Client: The target is a DinB-like domain-containing protein, or possibly one domain of it: MKKTFKEFASACEEVLKLQGVPEEKLCEPIQEGKWSVREIIGHLYYWDKFNLERMLPDMHDGADLRKFPDHDEHNAEAISFLQDEPVEAIVDRFVETRQVLTGKLVSLDGNMRFTIGGGKRKLSVESFTKIFVKHDTHHLKQIAEKLSEN

The starting design is a 77-residue minibinder: MTNKERAKKIVELFEQNKESAFDFIEEFVFSSTEGGSFQLLFELMDLIDIYDEDGNFTPEELEKKLEEILEKYNVKF

Where does it sit?

Consultant: Its second and third helices and their connecting loop meet target helices bearing Trp47, His71 and His135, and target loops around Trp35, Phe68 and Arg121. All structures and outcomes here come from computation rather than experiment.

Client: Call the best design at any point the parent. Would you expect E27D to help the binder engage the target?

Consultant: No, predicted engagement seems unaffected. Neither glutamate nor the shorter aspartate makes steady target contact from this spot in helix 2, so Glu27 stays.

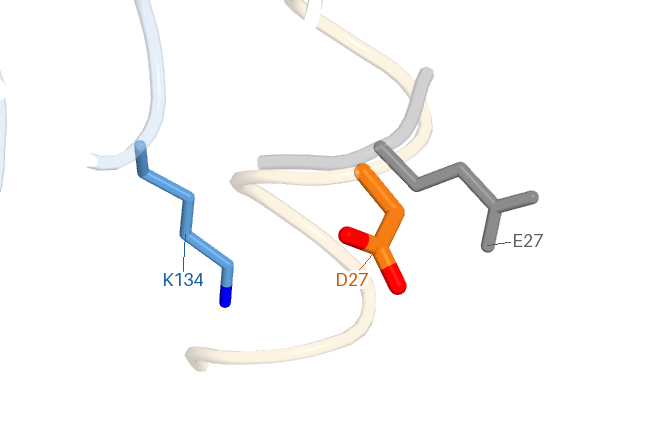
E27D near target Lys134, with the old side chain gray, the new one orange and the target blue. Dashes in these pictures mark polar contacts in a single prediction; the text follows the consensus of the predictions, so the two can differ.

Client: Does the N74G variant show enhanced affinity over the parent?

Consultant: No, predicted affinity is comparable. This loop position has no lasting contact with the target, with or without a side chain, and the parent is unchanged.

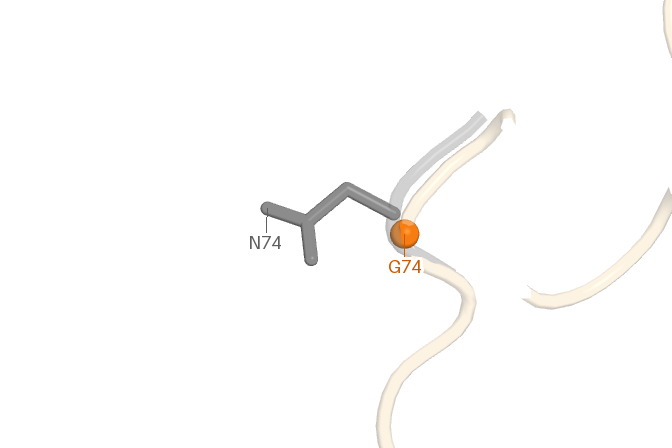
N74G, with no target residue close enough to draw.

Client: Is it correct to say that E26M outperforms the parent?

Consultant: Yes, it is predicted to bind better and becomes the parent. Glu26 in helix 2 lies against target Lys134 and forms a salt bridge with it. Methionine keeps only the packing, and binder Asp46 stops packing against target Arg121. A flexible nonpolar side chain may suit the hydrocarbon stem of that lysine well enough to outweigh the lost charge pair.

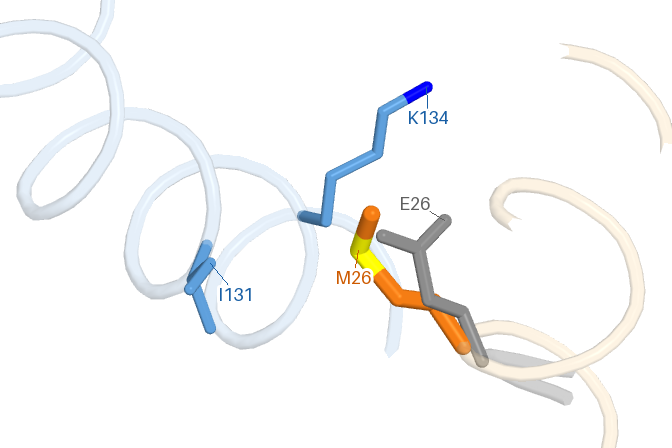
E26M with target Ile131 and Lys134.

Client: Should D46Y help engagement?

Consultant: No, it is expected to hinder it. Asp46 in helix 3 rests on target Gly119 and hydrogen-bonds to the backbone of Lys120 and Arg121. Tyrosine only leans on Lys120, which loses its contact with binder Ile50. The missing backbone bonds are a likely cause.

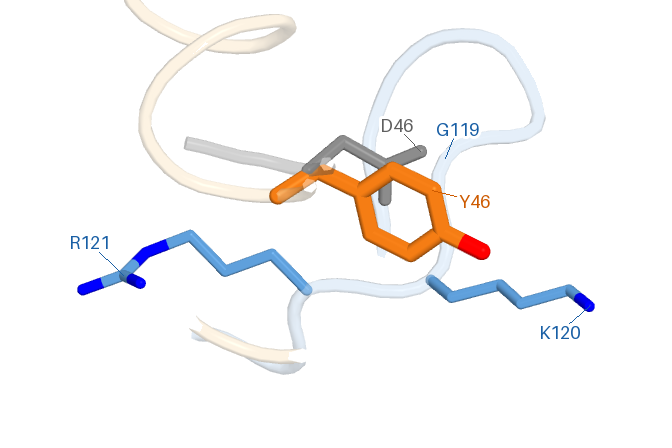
D46Y with target Gly119, Lys120 and Arg121.

Client: Does D46W enhance affinity?

Consultant: No, computed affinity is diminished. Tryptophan covers target Gly119 and Lys120 without making aspartate's backbone bonds, and binder Gln39 loses its bond to the backbone of target Phe68. Ring packing seems a poor substitute here, so Asp46 stays.

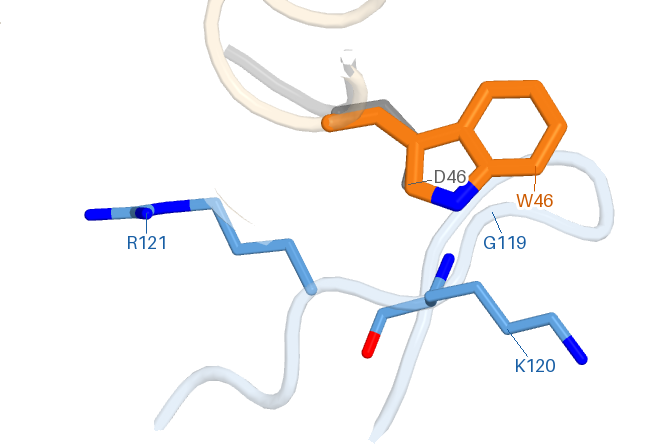
D46W beside target Gly119, Lys120 and Arg121.

Client: Is it fair to say E34P outperforms the parent?

Consultant: No, it is predicted to underperform and is dropped. Like Glu34 in the binder's connecting loop, proline sits against target Trp35 and bonds through its backbone to Asn75. However, binder Gly35 loses its backbone hydrogen bond to target His135, perhaps because proline restricts the loop's shape.

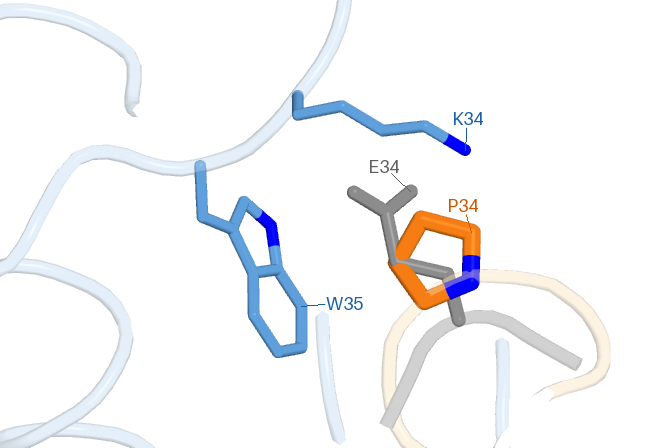
E34P with target Lys34 and Trp35.

Client: Would you expect G35I to help?

Consultant: No, it should hinder engagement severely. The backbone of binder Gly35 hydrogen-bonds to target His43 and His135, whereas isoleucine merely grazes His43, His71 and Asn75. Binder Glu34 also loses target Trp35 and Asn75, and binder Asp23 loses a salt bridge to target Lys134. A branched side chain probably keeps the loop from seating closely.

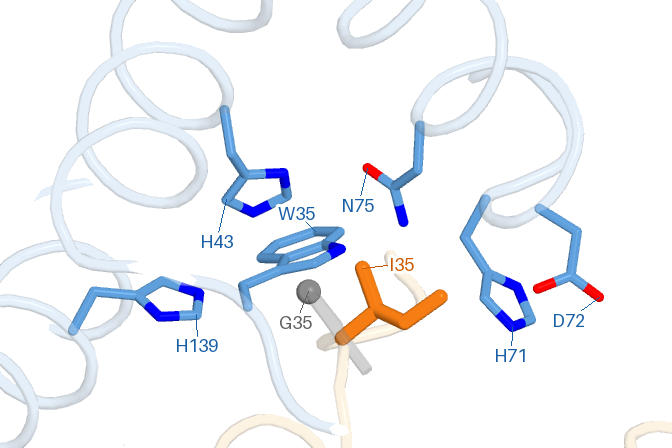
G35I among target Trp35, His43, His71 and Asn75.

Client: Does F22Q bring higher affinity than the parent?

Consultant: No, modelled affinity falls. Phe22 in helix 2 lies against target Arg121, while glutamine finds no steady partner. Aromatic rings often pack well with arginine, which may explain the difference. Phe22 stays.

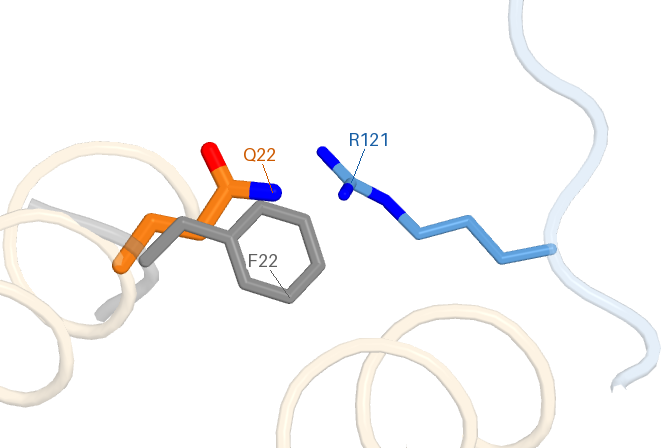
F22Q with target Arg121.

Client: Would you say F42Y outperforms the parent?

Consultant: Yes, it is predicted to, and it is carried forward. Phe42 in helix 3 contacts target Phe68, Ile116, Leu123 and Ile131. Tyrosine trades Phe68 and Ile131 for Gly119 and Arg121, and hydrogen-bonds to the target backbone at Ile116 and Arg121. Binder Asp46 regains its packing against Arg121, though binder Asp23 loses its salt bridge to target Lys134. The hydroxyl plausibly anchors the target loop while the ring still covers nonpolar surface.

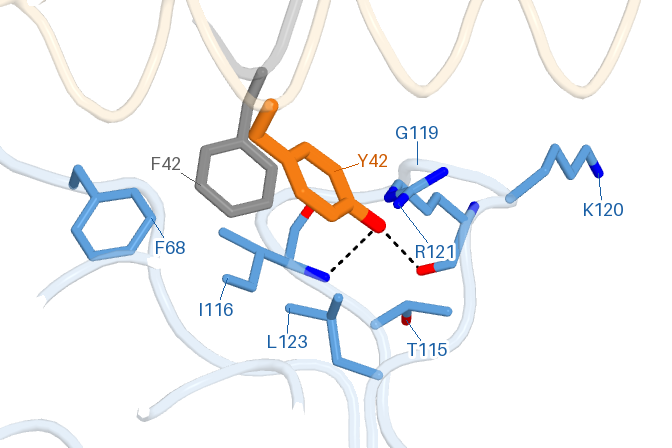
F42Y with target Phe68, Ile116, Gly119, Arg121 and Leu123.

Client: Should V75L help the binder engage?

Consultant: No, engagement looks unchanged in the prediction. Neither side chain holds a target contact from this loop near the binder's C-terminus, so Val75 remains.

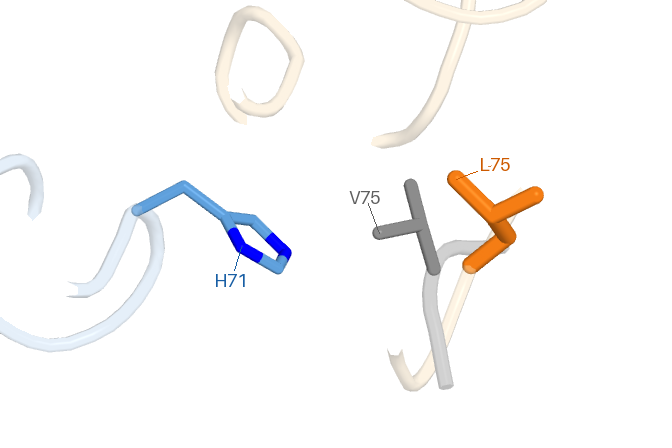
V75L with target His71.

Client: Does the G35H variant show enhanced affinity?

Consultant: No, predicted affinity is diminished. In this parent, Gly35 only brushes target Trp35, His43, Asn75, His135 and His139. Histidine packs against Trp35 and bonds through its backbone to His43, but binder Glu34 gives up target Trp35 and Asn75 for Lys34. The new side chain appears to gain contacts at its neighbor's expense.

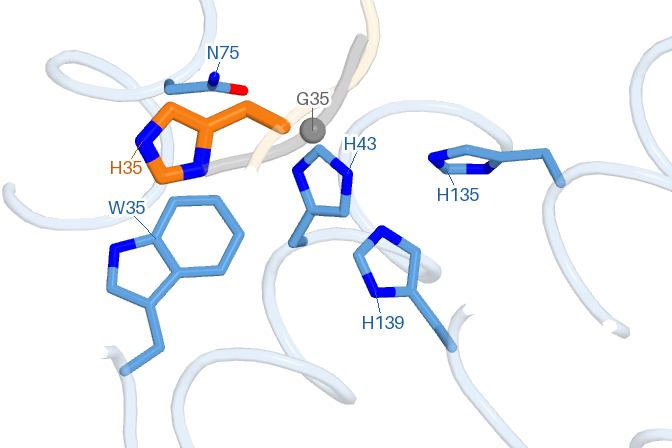
G35H among target Trp35, His43, Asn75, His135 and His139.

Client: Is it correct that Q39H outperforms the parent?

Consultant: No, it is predicted to underperform by a wide margin. Gln39 in helix 3 touches target Lys67 and hydrogen-bonds to the backbone of Phe68. Histidine keeps that and adds packing with target Phe68, Pro69 and Asp70. Binder Asp23 also regains its salt bridge, and binder Glu34 bonds to the backbone of target Trp35. These contacts don't explain the drop; Gln39 stays.

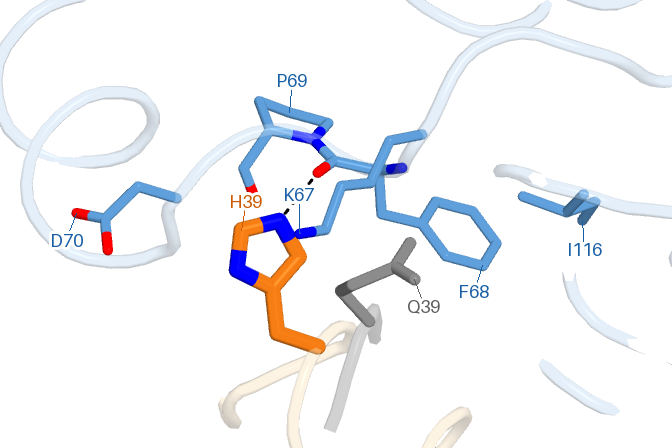
Q39H with target Lys67, Phe68, Pro69 and Asp70.

Client: Would you expect E34P to help now that the parent carries Tyr42?

Consultant: No, predicted engagement seems unaffected, and Glu34 is kept. Proline again preserves the contacts with target Trp35 and Asn75. This time binder Gly35 has no steady bond to target His135 to lose, which may be why the same mutation is tolerated.

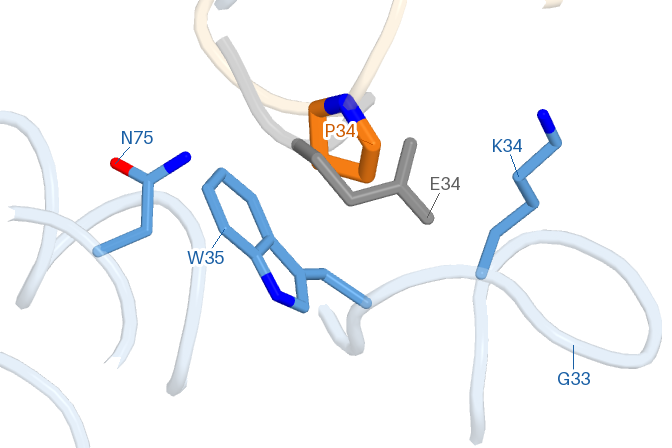
E34P with target Gly33, Lys34, Trp35 and Asn75.

Client: Does G35F raise affinity over the parent?

Consultant: No, computed affinity is lower. Phenylalanine packs against target Trp35, His43 and His139, which glycine only skims, so contacts alone don't account for it. Taken with isoleucine and histidine, it suggests that the loop needs glycine's small size or backbone freedom.

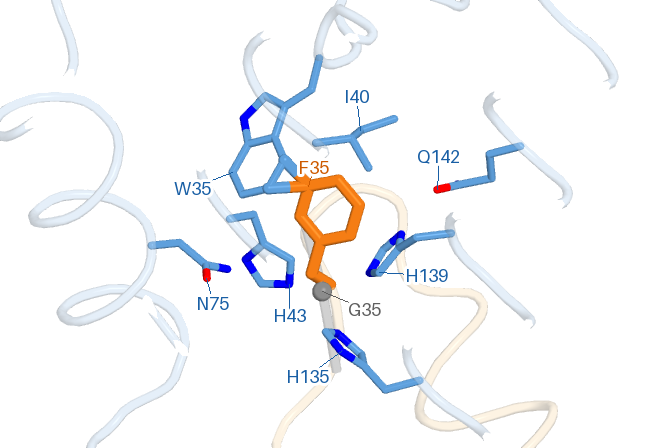
G35F among target Trp35, His43, His135 and His139.

Client: Is it accurate to say S32N outperforms the parent?

Consultant: No, predicted performance is on par. Neither residue steadily touches the target from the end of helix 2. Binder Gly35 gains a backbone bond to target His43 without evident benefit, and Ser32 stays.

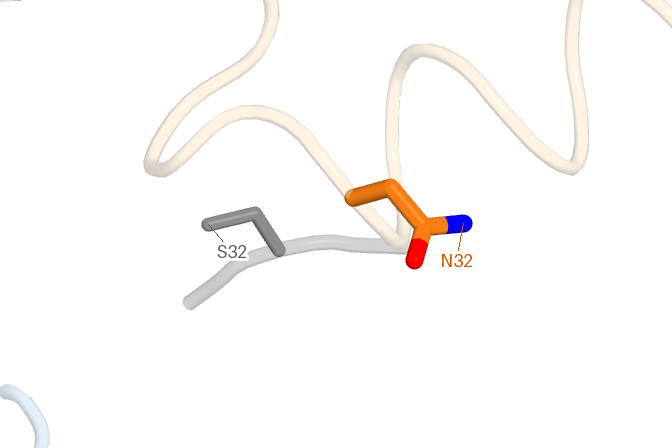
S32N, with the old binder laid onto the new pose and no target residue near enough to draw.

Client: Would you expect S37D to help?

Consultant: Yes, it is expected to help, and this variant becomes the parent. Ser37 in the connecting loop rests against target His71; aspartate keeps that contact and adds a hydrogen bond. Its carboxylate is a natural acceptor for a histidine NH. Binder Gly35 also bonds to target His43, but that happens in S32N too, so the His71 bond is the likelier reason.

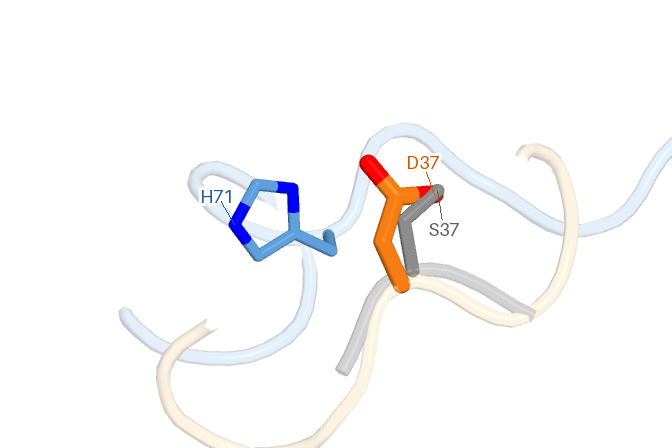
S37D with target His71.

Client: Does Y51F enhance affinity?

Consultant: No, modelled affinity is comparable. This helix 3 ring has no persistent target contact with or without its hydroxyl, and Tyr51 is retained.

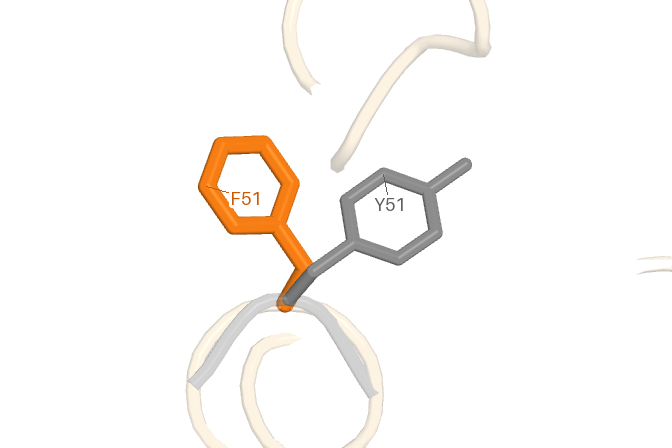
Y51F, with no target residue within drawing range.

Client: Is it correct to say that D46L outperforms the parent?

Consultant: No, it is predicted to underperform. Leucine preserves the packing against target Gly119, Lys120 and Arg121 but loses the backbone bonds. Binder Tyr42 and Ile50 also lose target Leu123 and Lys120, respectively. Contacts gained by binder Asp23, Thr33 and Glu34 apparently don't compensate. As with tyrosine and tryptophan, aspartate's hydrogen bonding seems to be what is missing.

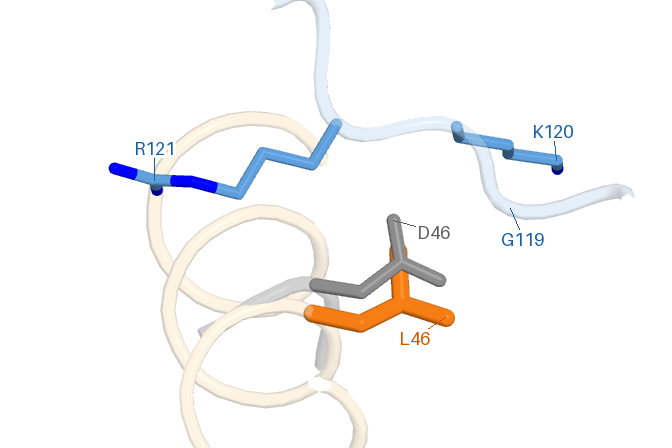
D46L with target Gly119, Lys120 and Arg121.

Client: Which design is best overall?

Consultant: The one carrying E26M, F42Y and S37D, which is predicted to bind far better than the start and has a confidently modelled interface: MTNKERAKKIVELFEQNKESAFDFIMEFVFSSTEGGDFQLLYELMDLIDIYDEDGNFTPEELEKKLEEILEKYNVKF

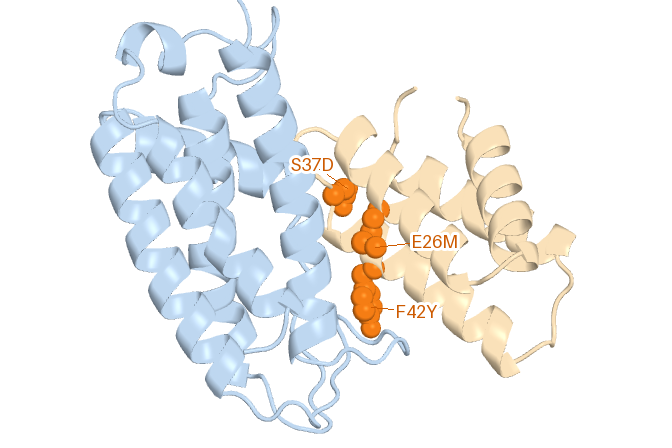
The whole final complex, with the target pale blue, the binder pale orange and the side chains from E26M, S37D and F42Y as orange spheres.

Client: So what does this target want from a binder?

Consultant: The predictions favor nonpolar packing combined with well-placed hydrogen bonds. Binder Phe38 nestles among target Trp47, Phe68, Ile131, Phe132 and His135, binder Phe30 lies along target Lys134, His135 and His138, and binder Asp49 pairs with target Arg121, though no variant tests those positions. Methionine at binder position 26 and an aromatic ring at 22 suit target Lys134 and Arg121, respectively.

For hydrogen bonds, they favor binder Tyr42 and Asp46 against the target backbone between Ile116 and Arg121, binder Asp37 at target His71, and binder Gln39 at the backbone of target Phe68. Mutations at positions without target contact make little predicted difference. The predictions argue against bulk in place of binder Gly35, aromatic or nonpolar replacements for Asp46, glutamine at 22 and histidine at 39, while proline at 34 is neutral at best.